# Antibody Fv mutations against an ArsR family regulator

The target was a DNA-binding transcriptional ArsR family regulator from Actinomycetes.

Target: MGRTDEVFAALASPVRRDVLRLLLDGPQPVQRLAEHFDMRRPSLSEHLKVLREAGLVSERRQGRFRYYSLEAEPLRDVADWLTPYERFWRAKLAGLRDLLDEEEL

Starting Fv, numbered sequentially along each chain: VH: EVKLEESGGGLVQPGGSMKLSCVASGILFEFDRMSWVRQSPEKGLEWVAEIRNKWMNYATHYAASVKGRFTISRDDSKSSVYLQMNNLRPEDTGIYYCTTTKSPLARFNYWGQGTSLTVSS VL: DIVLTQSPASLAVSLGQRATISCRASESVYKYSLDQLNWFQQRPGQPPKLLIYAASKLGSGVPARFSGSGSGTDFSLNIHPMEEDDTAMYFCQQGASYPRTFGGGTKLEIK

In silico complex, binder last:
């Protein structure tokens, strides 16, 4: 499976998209990620493995803590894939300006 | 058990200054955004200020009504967030809550009990 | 600023029945593929407590009798079955833009 396919497959899960959203503010220890989900730790670990294998997160160990960080570069493959379709909804020039609005999350 | 404890409120004259403090326990404080939210009968719940974590360069945001008068800050080594309030107005009267945001996915996850501020002559 | 309008302002619901509270935003709170709309409960003399985030997701430790629905500009909080401990003020809150804003609140009582 190519890198782009791995990225799309990783993003197909709402759980994994939520994990990526949780990492927008910087690295997070696994215990904080786990607090957000009502699931067993092995199930969360499976999701984190899929994300890591797609290159979307990295893991670092420091003492007894494992930290996950967002690796956003592979998401450019999704952005690139979308580019030729933008003309079907970018015909509105006002919409282009909205895409350039500053991030407020 | 998560616990946020605000302190520093009280009675102050218009034009005066006051500094609020909040000490957190039971959380990994350095990873959270910290915010102040106030509540009054007239305006209800009103977000006041936010300070982000160190990975977001401690960026700050303020409500327009307090910008230039209030300064939010944090000390991660003390698990504490502060609100310096200058040039206080009667409209600033209310209960001030310290609150955490763990991520942009869910906001204001934990709240303290609040500290009361009254700005009156 | 995104204005959140809640209705009704006050609601009395019999024990065991369904309570529904509405929140309407002055502009869409759907940003970055997520409805940035939260619900809070505030019991008398207590701070607000997170119930629902992202329009429909349960906060930690929140009973399943609470549920949220809606998208874009129109949202609802449902409580079923209504219990005595649910007597409180309820607020919606948006995180789509600065300033973060709250609804005016809905008072819910047993009747």
């Amino acid at each position: 499976m190519g890198r782009t396919d791995e990225v799309f497959a990783a993003l197909a899960s709402p759980v994994r998209r939520d994990v990526l959203r949780l990492l927008l503010d910087g690295p997070q220890p696994v215990q904080r990620l786990a607090e957000h989900f009502d699931m067993r730790r092995p199930s969360l670990s499976e999701h984190l493995k899929v994300l890591r294998e797609a290159g979307l997160v990295s893991e670092r160990r420091q003492g007894r803590f494992r930290y996950y960080s967002l690796e956003a570069e592979p998401l450019r493959d999704v952005a690139d894939w979308l580019t030729p379709y933008e003309r079907f909804w970018r015909a509105k020039l006002a919409g282009l300006r909205d895409l350039l609005d500053e991030e407020e999350l | 058990e998560v616990k946020l404890e605000e302190s520093g409120g009280g009675l102050v004259q218009p034009g005066g200054s006051m500094k609020l403090s909040c000490v957190a326990s039971g959380i990994l404080f350095e990873f959270d955004r910290m915010s102040w939210v106030r509540q009054s009968p007239e305006k209800g719940l009103e977000w006041v200020a936010e300070i982000r974590n160190k990975w977001m360069n401690y960026a700050t945001h303020y409500a327009a009504s307090v910008k230039g008068r209030f300064t939010i800050s944090r000390d991660d080594s003390k698990s504490s967030v502060y609100l310096q309030m200058n040039n206080l107005r009667p409209e600033d009267t209310g209960i001030y809550y310290c609150t955490t945001t763990k991520s942009p996915l869910a906001r204001f996850n934990y709240w303290g009990q609040g500290t009361s501020l009254t700005v009156s002559s | 600023d995104i204005v959140l309008t809640q209705s009704p302002a006050s609601l009395a619901v019999s024990l065991g029945q369904r309570a529904t509270i509405s929140c309407r935003a002055s502009e869409s709170v759907y940003k970055y593929s997520l409805d940035q709309l939260n619900w809070f409960q505030q019991r008398p003399g207590q701070p607000p407590k997170l119930l629902i985030y992202a329009a429909s997701k349960l906060g930690s430790g929140v009973p399943a009798r609470f549920s949220g629905s809606g998208s874009g500009t129109d949202f609802s909080l449902n409580i079923h079955p209504m219990e005595e401990d649910d007597t409180a003020m309820y607020f919606c809150q948006q995180g789509a833009s600065y300033p973060r804003t709250f609804g005016g609140g809905t008072k819910l009582e047993i009747k």

All structures and binding outcomes here were computed, and none was checked by experiment.

## Trial 1

Heavy N53K and P104D were combined with light S33E. Heavy Asn53 had hydrogen-bonded to the target's Asp25 backbone, heavy Pro104 lay against target Leu24 and Leu105, and light Ser33 grazed target Arg21. Applied to the starting design, the first reference, these mutations were predicted to strongly disfavor binding. No reliable pose emerged, though a charge beside two leucines was plausibly costly.

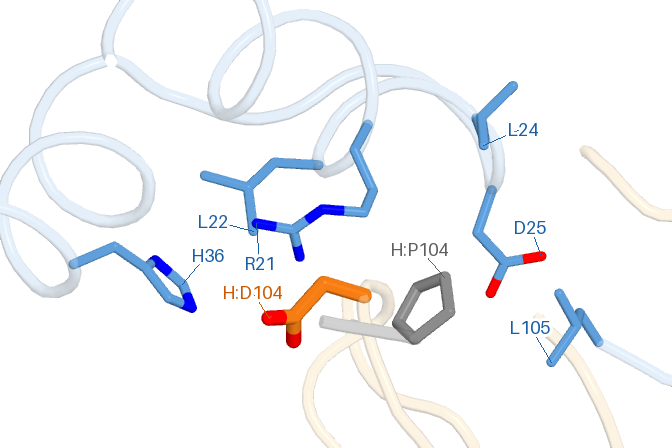
Heavy P104D, old side chain gray and new orange, with target residues including Leu24 and Leu105 in blue. Each close-up shows one of several predicted models, with close polar atoms joined by dashes; the text counts only contacts that most of the models share.

## Trial 2

Heavy R33W and L105N accompanied light A96T and Y98F. Heavy Arg33 had paired with target Asp25, heavy Leu105 touched target Asp18 and Leu22, and both light residues met target Glu104. The prediction: a much worse binder. The complex could not be modelled confidently, leaving the cause unclear.

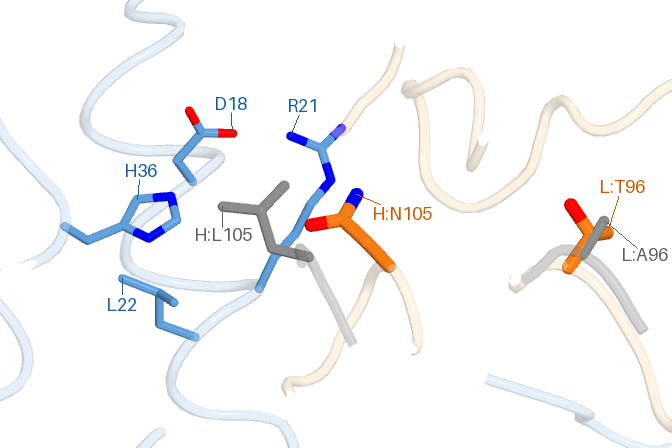
Heavy L105N and light A96T, overlaid on the reference pose, with target Asp18, Arg21 and Leu22.

## Trial 3

Heavy K102H, S103D and L105K altered residues contacting target Arg32, Glu35, Leu22 and Asp18, while light R100E replaced an arginine bonded to the target's Glu104 backbone. The variant behaved as a compromised binder in the model. Heavy Asp103 bonded to target His36 and heavy Lys105 paired with target Asp18, but light Glu100 lost contact, possibly repelled by the acidic C-terminal tail.

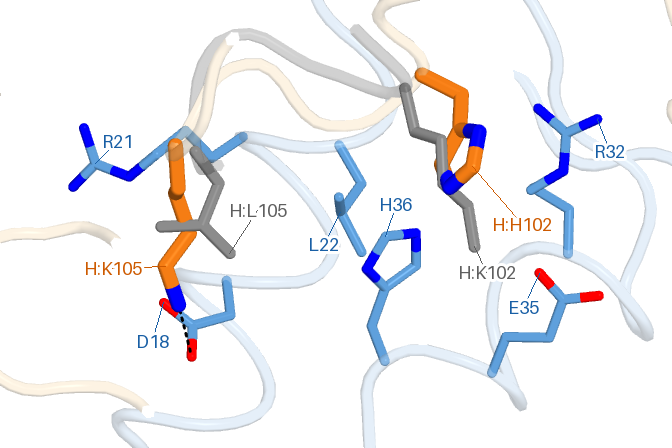
Heavy L105K and K102H with target Asp18, Arg21, Arg32 and Glu35.

## Trial 4

Heavy L28F and F31Y enlarged residues resting on the target's Pro29 and Arg32, and light K31G removed a lysine grazing target Glu104. According to the prediction, this variant bound better than the reference, which it replaced. Heavy Phe28 additionally reached target Gln31 and Glu35, while heavy Tyr31 kept its predecessor's contacts and light Tyr32 gained target Leu24. Broader aromatic packing may have helped, although no mutation was tested alone.

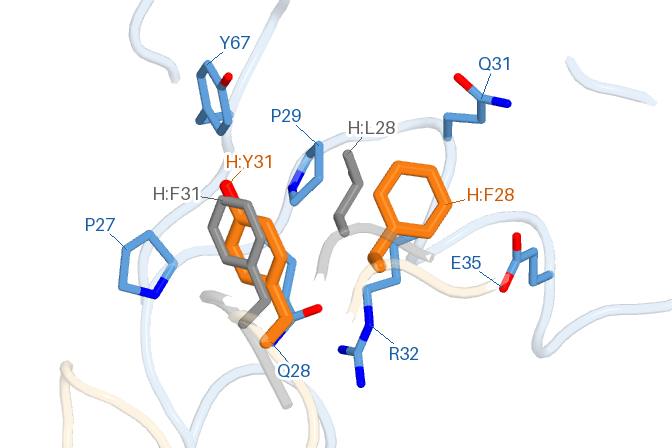
Heavy F31Y and L28F with target Pro27, Pro29, Gln31 and Arg32.

## Trial 5

Heavy T101G, K102P and F108K joined light K57R. Heavy Lys102 had paired with target Glu35 but sat near the target's positive Arg32. Heavy Thr101 and Phe108 lacked stable contacts, and light Lys57 paired with target Asp18. Applied to the reference, the set favored predicted binding and was carried forward.

Heavy Pro102 made no lasting contact, light Arg57 kept the salt bridge, and heavy Arg52 gained bridges to target Asp25 and Glu104, the latter also bonding to heavy His61. Charge relief or a reshaped CDR-H3 may have improved the fit.

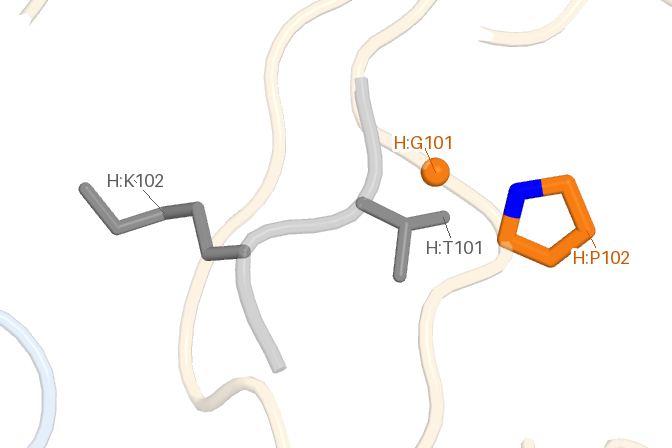
Heavy K102P and T101G, with the old binder overlaid on the new pose.

## Trial 6

Heavy R107N came with light G31A, Y32R and S33D. Heavy Arg107 had paired with target Asp38, light Tyr32 covered target Leu24 and Leu105, and light Ser33 bonded to target Arg21. The computed result: a far worse binder. Light Asp33 bridged to target Arg17 and Arg21, which apparently could not offset losing the Asp38 pairing and the aromatic cover.

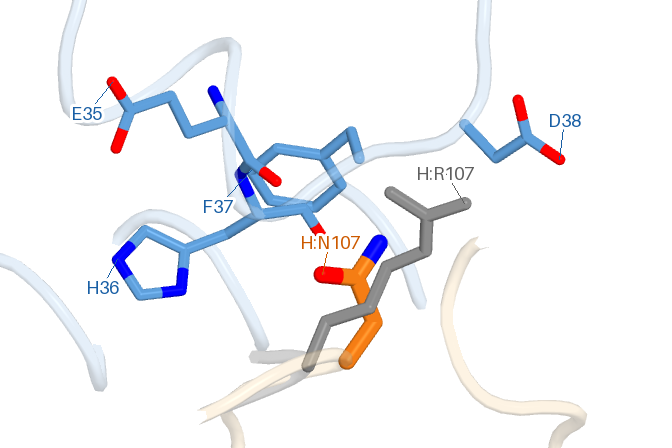
Heavy R107N with target His36, Phe37 and Asp38.

## Trial 7

Heavy F28D and Y31F changed the rings on target Pro29, while heavy K108L and light G31L changed residues with little or no contact. The variant behaved as a severely compromised binder in the prediction. The pose shifted: heavy Asp28 disengaged, heavy Phe31 only brushed target Pro27, and light Leu31 reached the target's tail. Since heavy Phe31 had packed well originally, the aspartate seemed a likelier cause.

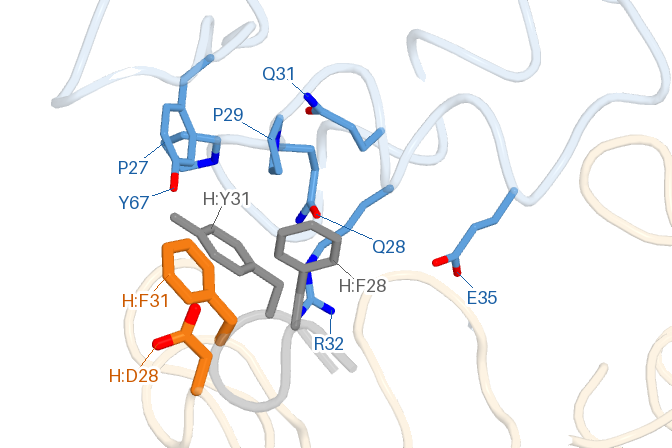
Heavy Y31F and F28D with target Pro27, Pro29 and Arg32.

## Trial 8

Heavy F28E and A106R accompanied light L34W and Y98R. In that order, the old residues had touched the target's Pro29 patch, His36 (faintly), Arg21 and Glu104. The variant was predicted to bind far worse than the reference. Heavy Arg106 bonded to target His36, but heavy Glu28 retained only target Pro29 and light Arg98 disengaged. Lost aromatic packing probably contributed.

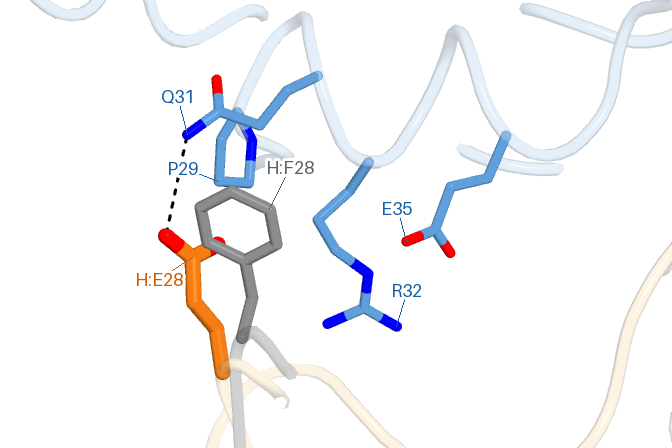
Heavy F28E with target Pro29, Gln31 and Arg32.

## Trial 9

Heavy R33I and A106K joined light Q36Y and R57K. The old residues had met target Asp25, His36 (faintly), Leu105 and Asp18, respectively. Applied to the reference, the mutations disfavored modelled binding. Heavy Ile33 only skimmed target Asp25, light Tyr36 lost contact, and heavy Lys106 approached target Arg32. Repulsion there and looser tail packing were possible causes.

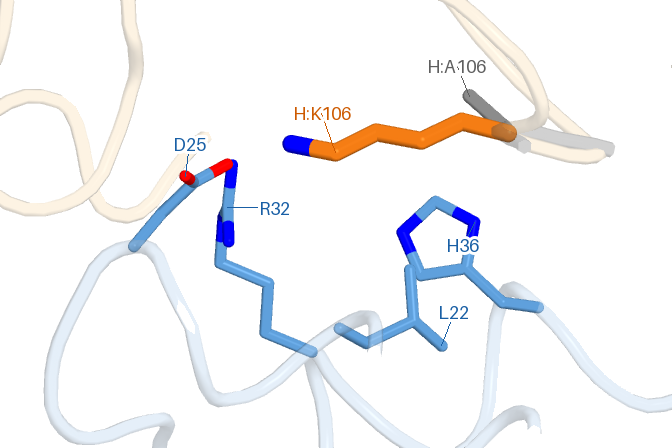
Heavy A106K with target Leu22, Arg32 and His36.

## Trial 10

Heavy R52N and L105G came with light Y30G and A96I. Heavy Arg52 had bridged target Asp25 and Glu104, heavy Leu105 lay against target Arg21, and the light residues made little or no contact. The prediction: a much worse binder. Both new heavy residues barely reached the target, suggesting that they were too small to replace the lost charge pairing and packing.

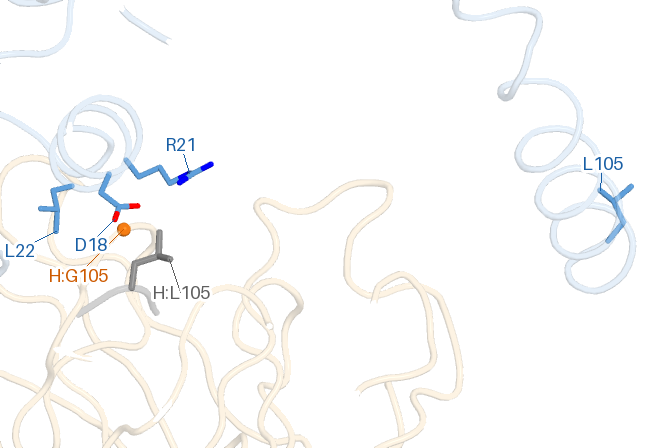
Heavy L105G with target Asp18, Arg21 and Leu22.

## Trial 11

Heavy R33A and M56K changed two neighbors of target Asp25, and light G95I replaced a glycine grazing the target's tail. In the model, the variant behaved about the same as the reference, which was retained. Heavy Lys56 still touched target Asp25, while heavy Ala33 and light Ile95 made no stable contact and several bonds to the tail vanished. Those bonds and heavy Arg33 were apparently dispensable here, unless the other mutations compensated.

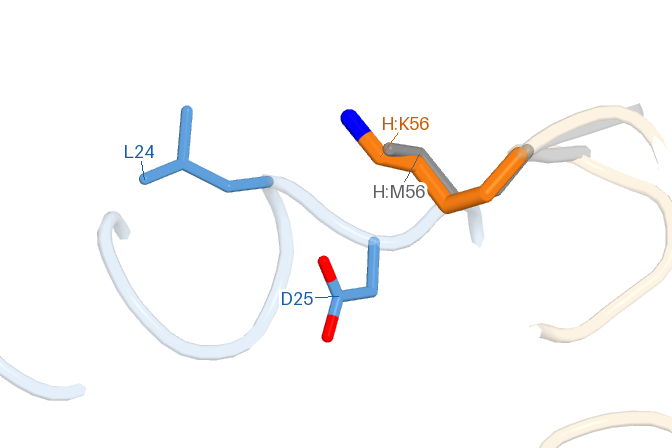
Heavy M56K with target Leu24 and Asp25.

## Trial 12

Heavy D32L joined light L34D, R57K and R100E. The old residues had engaged target Arg32, Arg21, Asp18 and Glu104, respectively. According to the prediction, the variant bound far worse than the reference. Light Asp34 paired with target Arg21 but sat near the like-charged target Asp18. That repulsion may have compounded the loss of salt bridges at heavy 32 and light 57 and the hydrogen bond at light 100.

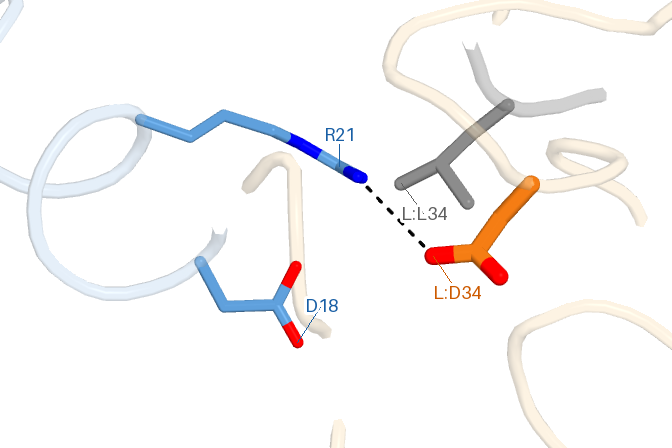
Light L34D with target Asp18 and Arg21.

## Trial 13

Heavy R33L and N53A replaced polar partners of target Asp25, and heavy P104T replaced a proline against target Leu105. Applied to the reference, they strongly disfavored predicted binding. None of the new residues held a contact. Because heavy R33A had been tolerated, losing heavy Asn53 or Pro104 seemed the likelier cause.

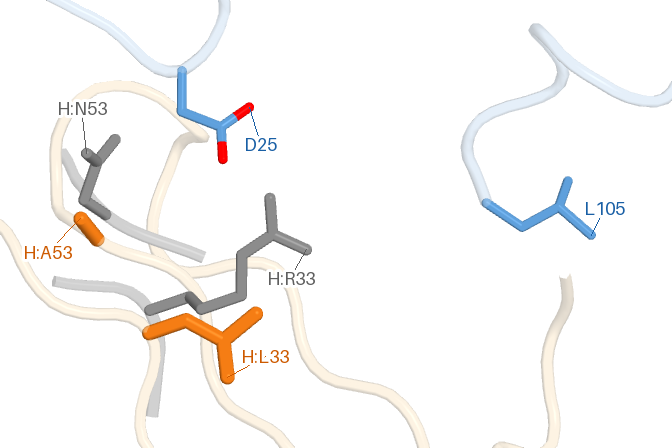
Heavy R33L and N53A with target Asp25 and Leu105.

## Trial 14

Heavy Y31E and L105F accompanied light S33T. Heavy Tyr31 had spanned target Pro27, Gln28, Pro29, Arg32 and Tyr67, and the other two touched target Arg21. The computed outcome: a far worse binder. The Arg21 contacts survived, but heavy Glu31 kept only target Pro29 and Arg32, pointing to the missing ring.

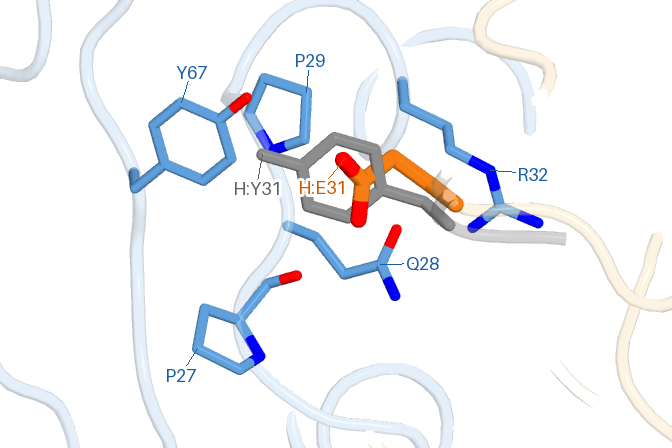
Heavy Y31E with target Pro27, Pro29, Arg32 and Tyr67.

## Trial 15

Heavy Y31I and K108E joined light Y32F and Y98F. Heavy Tyr31 had covered the target's proline patch, heavy Lys108 grazed target Glu35, and both light tyrosines touched the target's tail. The variant behaved as a badly compromised binder in the model. Heavy Ile31 reached only target Gln28 and Pro29, heavy Glu108 met the like-charged target Glu35, and light Phe32 lost its predecessor's hydrogen bonds. Each could have contributed.

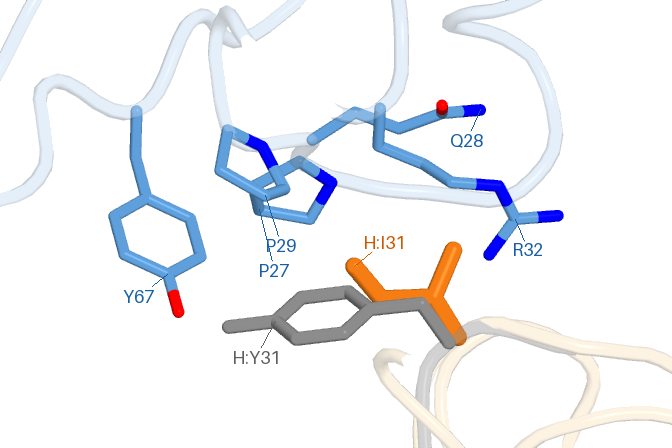
Heavy Y31I with target Gln28, Pro29 and Tyr67.

## Trial 16

Heavy Y31R came with light G31A, L34I and Y98G. Heavy Tyr31 had covered the proline patch, light Leu34 and Tyr98 touched target Arg21 and Glu104, and light Gly31 had no stable partner. The variant was predicted to bind much worse than the reference. Heavy Arg31 preserved most patch contacts, but light Gly98 made none and several tail bonds disappeared. Removing both rings may have loosened the fit.

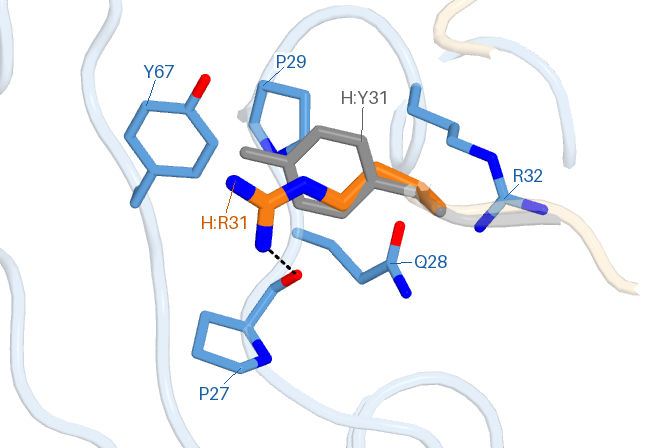
Heavy Y31R with target Pro27, Pro29, Arg32 and Tyr67.

## Final design

The best design combined the mutations of trials 4 and 5 and was predicted to bind far better than the start.

Final Fv: VH: EVKLEESGGGLVQPGGSMKLSCVASGIFFEYDRMSWVRQSPEKGLEWVAEIRNKWMNYATHYAASVKGRFTISRDDSKSSVYLQMNNLRPEDTGIYYCTTGPSPLARKNYWGQGTSLTVSS VL: DIVLTQSPASLAVSLGQRATISCRASESVYGYSLDQLNWFQQRPGQPPKLLIYAASRLGSGVPARFSGSGSGTDFSLNIHPMEEDDTAMYFCQQGASYPRTFGGGTKLEIK

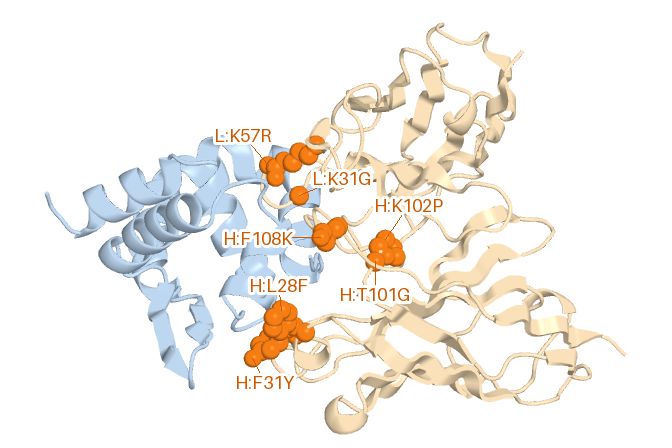
The final complex, target pale blue and binder pale orange, with mutated side chains as orange spheres.

## What the predictions favored

The predictions favored aromatics at heavy 28 and 31 over the target's proline patch, where flat rings could pack broadly. Around them, they favored complementary charges: heavy Asp32 for target Arg32, heavy Arg52 for target Asp25 and Glu104, heavy Arg107 for target Asp38, and a basic light 57 for target Asp18. Heavy Asn53 supplied a hydrogen bond to the target backbone, while heavy Pro104 and light Tyr32, Tyr98 and Arg100 held the tail. Leucines at heavy 105 and light 34 lay against target Arg21.

Mutations always came in groups, so these preferences remained inferences. The predictions argued against acids at heavy 28 or light 100, nonaromatic residues at heavy 31, positive charge at heavy 106, and giving up established packing for a new salt bridge.